# Side-chain replacements in a minibinder against an adhesin

The target is an adhesin, or possibly one domain of it: MKFNFSALNKSLATALVSCAILGGAAAHAADSQSYTINLSATVPADSFQVIPVDSGWIDQTQTMGYDIATSKLQSFEKQFQYKNTAGAIQASLTGNLNTDGKPQLSNGTDVIPLAVKFNNVALSQTATTVVSESAAKAGGRTALNISQDDDKALTVNGSFTGSVAMIFEPVVAE

The starting design is a 76-residue minibinder: SEAIQAELEELLRTDPYPFRLIVIDLQGGDDEGVSEEERRRRREKAERERREAFEQVQRIRRERILARVRRRHAAQ

Modelled complex:
């Protein structure tokens, strides 16, 4: 009995590492220089940032209210702070998109397509500049707007849900 | 290609400018009067959609980093 390689379970330290959180900075605060954390949660904000001005809502389901007068959903709008010291900012849609490349709410049978604009720029599956290099270098605030993408009056209340997933990328010089 | 793969894996761990993924879960109308079973179903749907988006963004990020590595090696 010389040496037990039992090597710890190779990846089973994963249970602790799974504390990495999509919602922001909180879960990784305990890490030291010797650990790797979810990169989006630990990247310093001083070079690239897109964050809500008020972060209290982002981890909760958001309601698009029903407008009785128009029988359509009210738009959802929130302010975001942005900065990129290295160049412009591009954005694109990902996740569960319909055949037109747009997100949608669904009740399992019916769908409500959504239009997404950031800085008044319509988003799609293709990465598009939403903040110019000069504006991004200066930093600022802008609106994210999500609205019903058709003129269809809704005849069925309730039960519509869905997610809008957006990717923001810094443009850096090579 | 083994060198490219090693550099890709290192950059996936260490790239200082990652994608910022933002996922917003939405509902039409409020959830007043919604049964607990329906609330559970909505949570499960939202969790699934968020997981799928995260997996998609990781694939996209990997592809973009790989393309950068390949360009650097081709230029040498």
């Amino acid at each position: 009995m010389k040496f037990n390689f039992s090597a710890l379970n190779k990846s089973l330290a994963t249970a602790l590492v799974s504390c990495a959180i999509l919602g922001g900075a909180a879960a990784h605060a305990a890490d030291s220089q010797s650990y790797t954390i979810n990169l989006s949660a630990t990247v310093p904000a001083d070079s690239f940032q897109v964050i809500p001005v008020d972060s209290g809502w982002i981890d909760q389901t958001q309601t698009m209210g029903y407008d009785i007068a128009t029988s359509k959903l009210q738009s959802f709008e929130k302010q975001f702070q942005y900065k990129n010291t290295a160049g412009a900012i591009q954005a694109s849609l990902t996740g569960n998109l319909n055949t037109d490349g747009k997100p949608q709410l669904s009740n399992g049978t019916d769908v409500i397509p959504l239009a997404v604009k950031f800085n008044n720029v319509a988003l799609s599956q293709t990465a598009t500049t939403v903040v110019s290099e000069s504006a991004a270098k200066a930093g600022g605030r802008t609106a994210l707007n999500i609205s019903q993408d058709d003129d269809k009056a809704l005849t069925v209340n309730g039960s519509f849900t869905g997610s809008v997933a957006m990717i923001f990328e810094p443009v850096v010089a090579e | 290609s083994e060198a490219i793969q090693a550099e890709l894996e290192e950059l996936l761990r260490t790239d200082p400018y990652p994608f910022r993924l933002i996922v917003i879960d939405l509902q039409g109308g409020d959830d007043e009067g919604v049964s607990e079973e329906e609330r559970r179903r909505r949570r499960e749907k939202a969790e699934r959609e968020r997981r799928e988006a995260f997996e998609q963004v990781q694939r996209i990020r990997r592809e973009r980093i790989l393309a950068r590595v390949r360009r650097r090696h081709a230029a040498q």

At the site, a binder strand pairs through backbone hydrogen bonds with the target's F160 to F168 stretch on one side and its Q62 and M64 on the other. A binder loop lies by the target's E169 and P170, and a binder helix reaches its T94, T161 and I167.

Nothing here is measured in a lab: every structure and every outcome comes from computational prediction.

## Trial 1: I to V at position 22, L to F at position 26

Both residues belong to the binder strand. I22 rests against the target's F80, M166 and F168, and L26 against its Q62, M64, F76, I146 and V164. Should both replacements be made, recognition of the target is predicted to deteriorate, so the starting design remains the running best.

V22 keeps the same partners, and F26 adds the target's T63 and L105. However, binder I24 loses target M166, and binder Q27 loses target T63. Shrinking one side chain while enlarging another may unsettle the strand, but neither can be blamed individually.

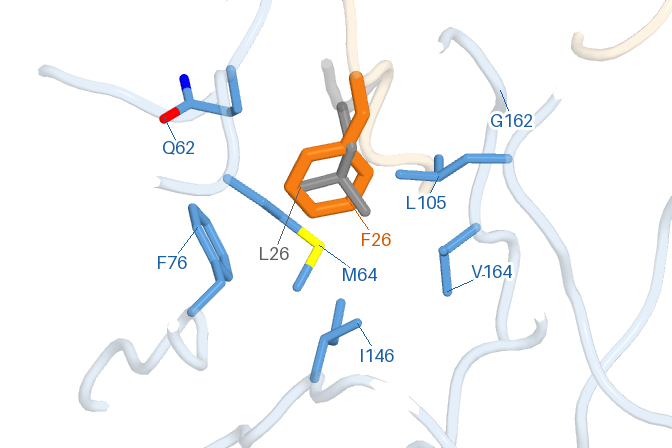
L to F at position 26 near target M64, F76 and L105, with the old side chain gray, the new one orange and target residues blue. The close-ups each come from a single predicted structure, whose polar contacts are dashed; the discussion ignores those that don't recur across predictions.

## Trial 2: D to P at position 25

Binder D25 hydrogen-bonds to target S163 and pairs its backbone with target Q62. The predicted verdict on this variant is neutral for binding, and it is not kept.

P25 gives up the S163 bond, leans on target T61 and preserves the backbone pairing. Proline has no amide hydrogen to donate, which suggests that this position does not need one.

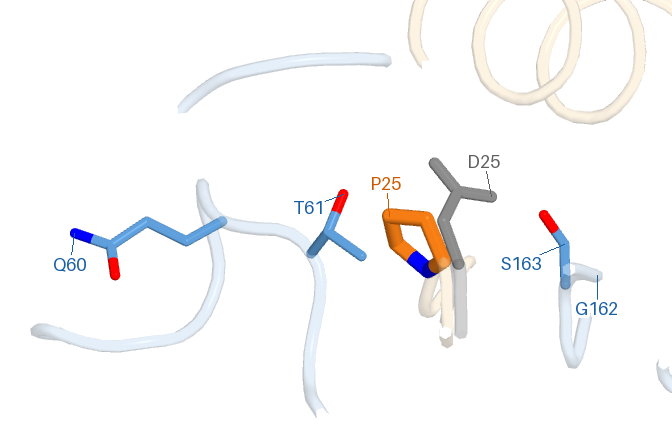
D to P at position 25, with target T61 and S163.

## Trial 3: A to G at position 53

A53, in the binder helix, only grazes the target's G95 and A165. It would seem that glycine leaves predicted affinity lower, and the running best stands.

G53 has no lasting target contact. Binder K45 loses its hydrogen bonds to target T161, and binder G29 its pairing with target M64. Glycine favors helices less than alanine does, so a looser helix is a plausible cause.

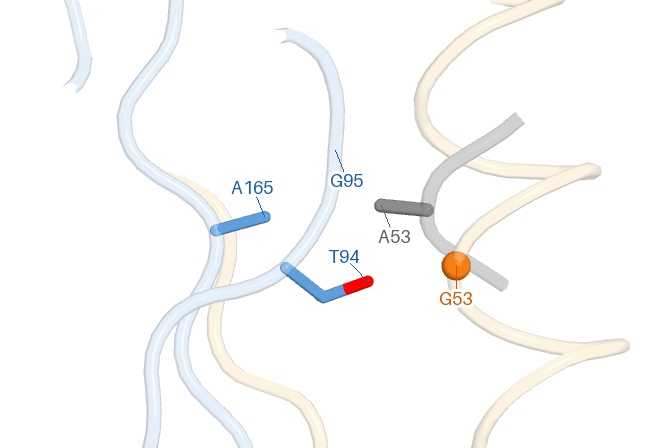
A to G at position 53, with target T94, G95 and A165.

## Trial 4: L to I at position 26, Q to N at position 27

Binder L26 sits in the largely hydrophobic pocket around target M64 and F76. Its neighbor Q27 touches target T61 and hydrogen-bonds to target T63. Should both be replaced, recognition is expected to continue essentially unaltered, so neither edit is carried forward.

I26 contacts the target's M64, L105 and I146, while the shorter N27 loses T63. Both keep their backbone bonds, which, along with a still-hydrophobic residue in the pocket, may be enough.

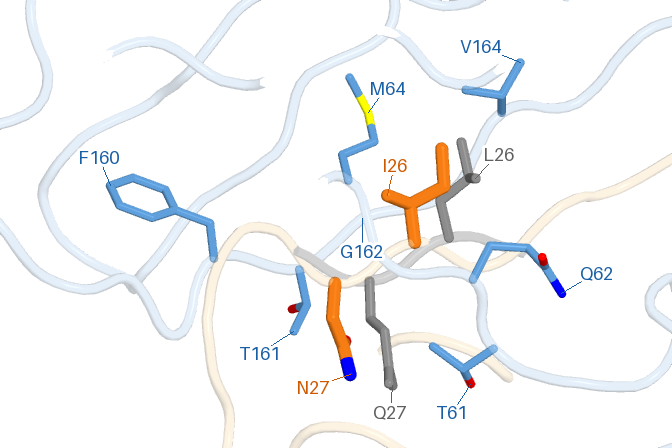
L to I at position 26 and Q to N at position 27, with target T61, M64 and V164.

## Trial 5: Y to L at position 17

Y17, in the binder loop, lies against target P170. The computed verdict on leucine is neutral for binding, and tyrosine stays.

L17 makes no persistent contact with the target, so the ring's contact with P170 apparently contributes little in this design.

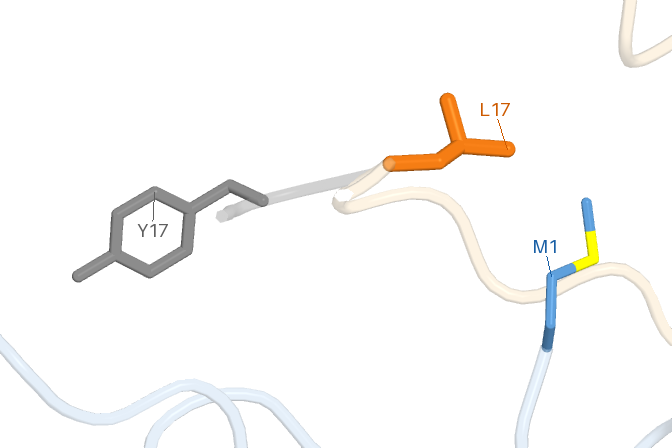
Y to L at position 17 near target M1, with the old binder laid onto the new pose.

## Trial 6: D to S at position 25, R to Q at position 42

Binder D25 bonds to target S163, and R42 in the binder helix rests on target T161. It would seem that these replacements leave modelled affinity about where it was, and neither is adopted.

S25, like proline before it, trades S163 for T61. Q42 retains T161 and hydrogen-bonds to target S159. Binder Q27 swaps target T61 and T63 for S159 and T161, suggesting that these polar contacts can substitute for one another.

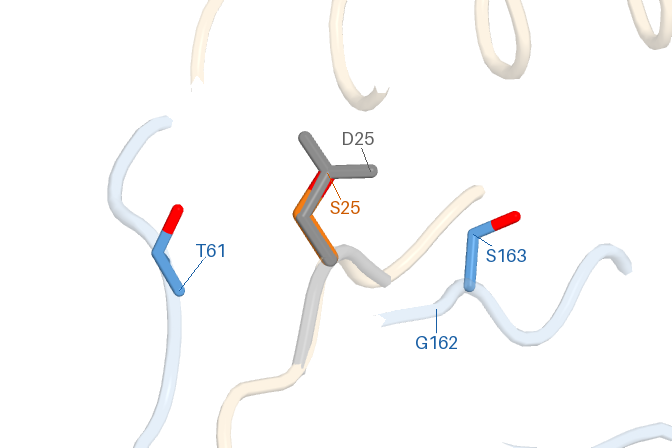
D to S at position 25, with target T61, G162 and S163.

## Trial 7: F to N at position 19, L to K at position 26

F19 in the binder loop covers the target's I167 and E169, while binder L26 occupies the pocket. Should both replacements be made, recognition is predicted to deteriorate sharply, and the running best is unchanged.

The binder takes a different pose. N19 hydrogen-bonds to target D59, and K26 lies by target Y66, L73 and F160, pairing with F160 instead of G162. Burying a charge is costly, so lysine may drive the strand out of register, though the loss of F19 could also contribute.

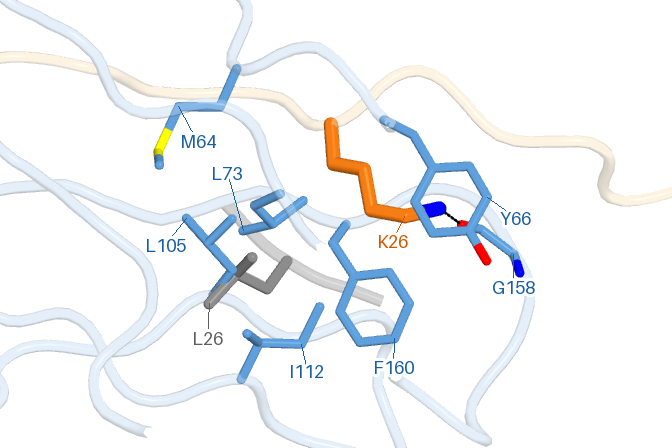
L to K at position 26 near target Y66, L73 and F160, with the old binder laid onto the new pose.

## Trial 8: P to E at position 16, G to A at position 28

Binder P16, in the loop, has no stable target contact, and G28, at the strand's end, pairs with target F160. The predicted verdict is stabilizing for binding, and this variant becomes the running best.

E16 just brushes target T42, and A28 keeps the F160 pairing. The binder moves somewhat, bringing its Y17 onto target V172 and its F19 onto target P170, while its G29 lets go of target M64. Alanine may stiffen the strand, or removing proline may relax the loop; the trial cannot separate the two.

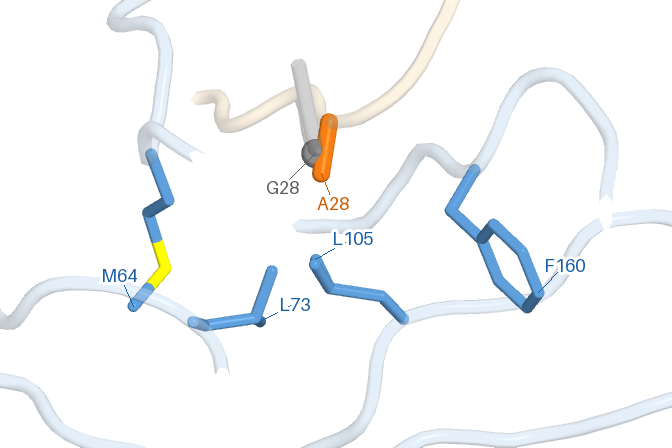
G to A at position 28, with target M64, L73, L105 and F160.

## Trial 9: P to A at position 18, R to K at position 42

Binder P18 lightly touches the target's S40, F48 and P170. Binder R42 now rests on target T161 and bonds to both the side chain and backbone of target S159. It would seem that this pair leaves predicted affinity lower, so it is dropped.

A18 still skims F48 and P170, and K42 keeps most of arginine's contacts but loses the S159 backbone bond. That loss could matter, as could a more flexible loop without proline.

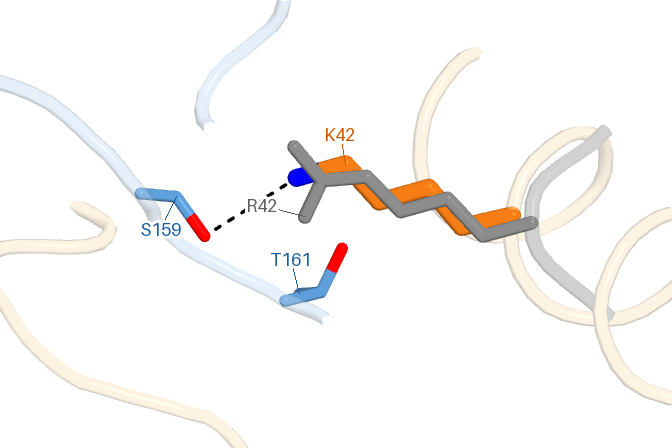
R to K at position 42, with target S159 and T161.

## Trial 10: Q to V at position 27

Binder Q27 lies across target T61 and T63, hydrogen-bonding to the latter. Should valine take its place, recognition is expected to deteriorate, and glutamine stays.

V27 keeps the backbone pairing and adds target T161, but the binder shifts and its R42 loses the S159 backbone bond. The missing T63 hydrogen bond is an incomplete explanation, since the neutral N27 variant also lacks it. A branched, nonpolar side chain may simply suit this threonine-rich surface less well.

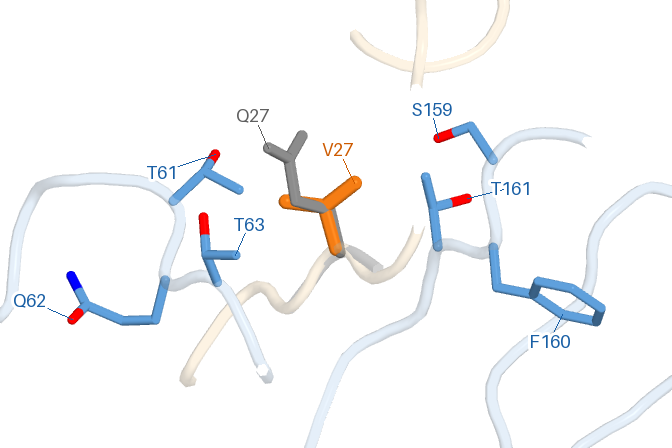
Q to V at position 27, with target T61, T63 and T161.

## Trial 11: L to F at position 26

In the running best, binder L26 contacts the target's Q62, M64, F76 and I146. The modelled verdict on phenylalanine alone is neutral for binding, so leucine is retained.

F26 keeps those partners and adds target V164, so the pocket seems to have room for a ring. This casts suspicion on V22, or on the combination, in trial 1, although the surrounding design has since changed.

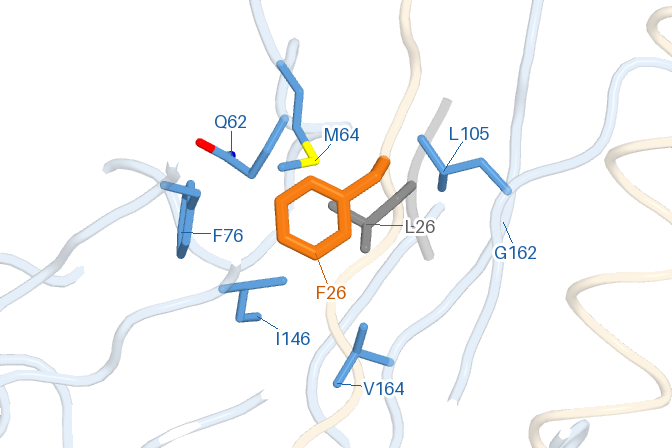
L to F at position 26, with target M64, F76, I146 and V164.

## Trial 12: F to M at position 19

Binder F19 now touches the target's I167, E169 and P170. It would seem that methionine leaves predicted affinity higher, and this variant becomes the running best.

M19 contacts only E169, but as the binder resettles, its Y17 hydrogen-bonds to E169 and its P18 settles against P170. A slimmer, flexible side chain may let its neighbors fit more closely.

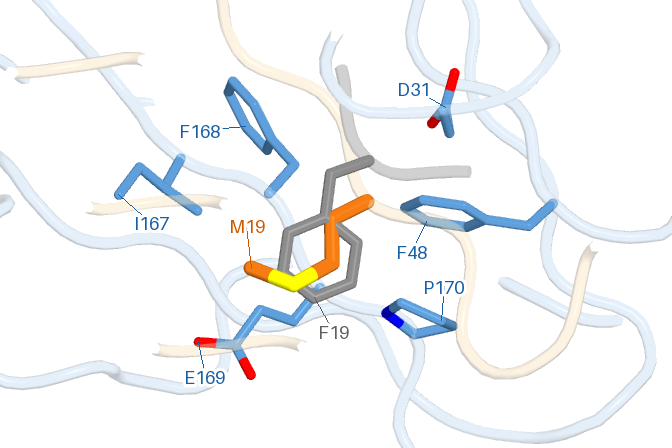
F to M at position 19, with target I167, E169 and P170.

## Trial 13: M to Y at position 19

Binder M19 lies along target E169. Should tyrosine replace it, recognition is predicted to deteriorate severely, so methionine stays.

The binder shifts, and Y19 makes only glancing contact with target F48 and F168. A ring alone cannot explain so large a drop, because phenylalanine is accommodated here. The added hydroxyl may fit poorly, though the contacts do not establish this.

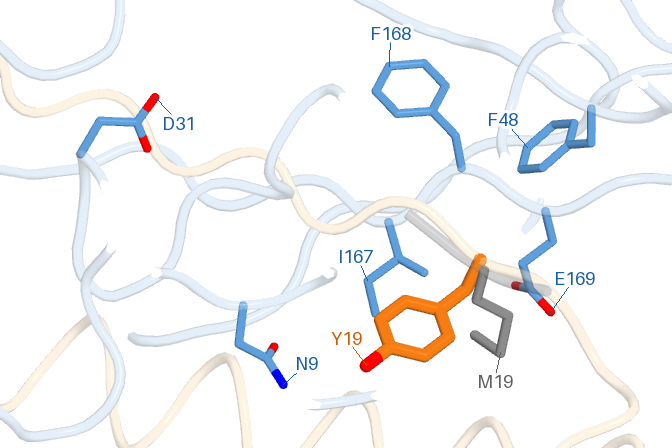
M to Y at position 19, with target F48, F168 and E169.

## Trial 14: R to K at position 40, R to Q at position 50

Neither of these arginines in the binder helix has a lasting target contact. The predicted verdict is neutral for binding, and the running best stands.

K40 and Q50 also stay free of steady contacts, which probably explains the tolerance despite some movement of the binder.

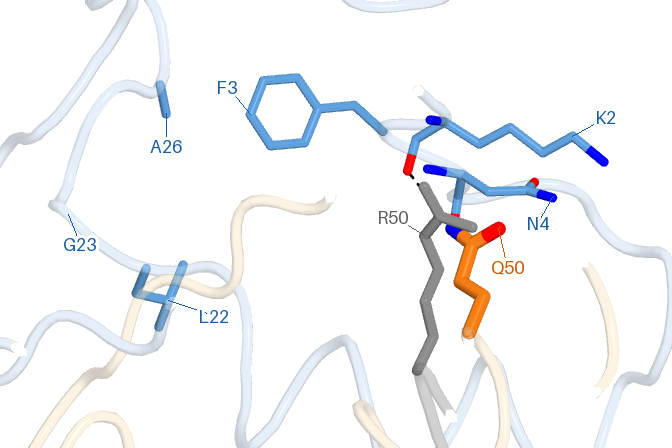
R to Q at position 50, with target K2, F3 and N4.

## Trial 15: F to G at position 54

F54, also in the binder helix, has no consistent partner on the target. It would seem that glycine leaves computed affinity about where it was, and it is not adopted.

The binder shifts, but G54 gains no steady contact. The contrast with position 53 suggests that glycine's cost depends on whether the position meets the target.

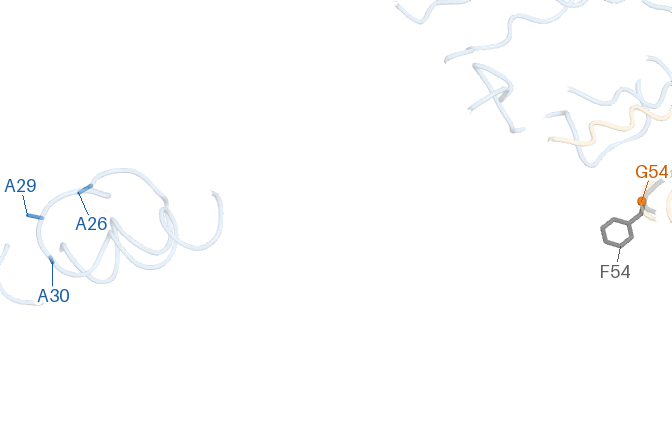
F to G at position 54, with target A26, A29 and A30.

## The resulting design

The best design overall comes from trial 12, and it is predicted to bind better than the start. It carries P to E at position 16, F to M at position 19 and G to A at position 28: SEAIQAELEELLRTDEYPMRLIVIDLQAGDDEGVSEEERRRRREKAERERREAFEQVQRIRRERILARVRRRHAAQ

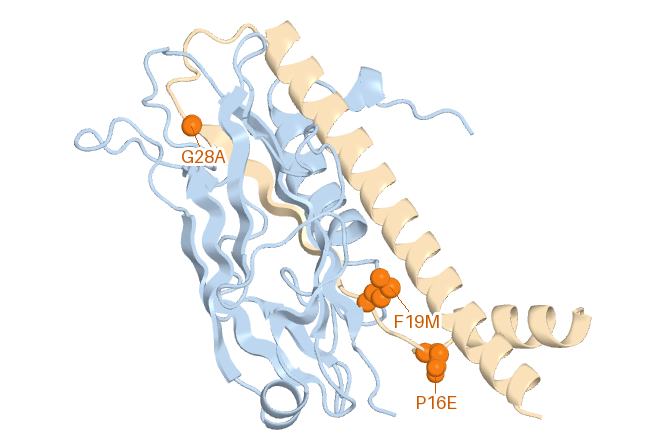
The whole final complex, with the target pale blue, the binder pale orange and side chains that differ from the start as orange spheres.

## What this target wants from a binder

The predictions favor a binder strand, positions 20 to 28, paired with the target's F160 to F168 stretch and with its Q62 and M64. Hydrophobic side chains at binder positions 22, 24 and 26 meet a surface that includes target W57, M64, F76, F80 and M166. Position 26 accepts leucine, phenylalanine or, alongside N27, isoleucine. Position 25 is permissive, while position 27 fares better with glutamine than with valine.

In the binder loop, the predictions favor methionine at position 19, with Y17 and P18 meeting target E169 and P170. They also favor E16 and A28, tested only together. In the helix, binder R42 bonds to target S159, and binder R64 forms a salt bridge with target E169, though neither is tested alone.

The predictions argue against tyrosine at binder position 19 and glycine at 53. They also disfavor three combinations: N19 with K26, V22 with F26, and A18 with K42.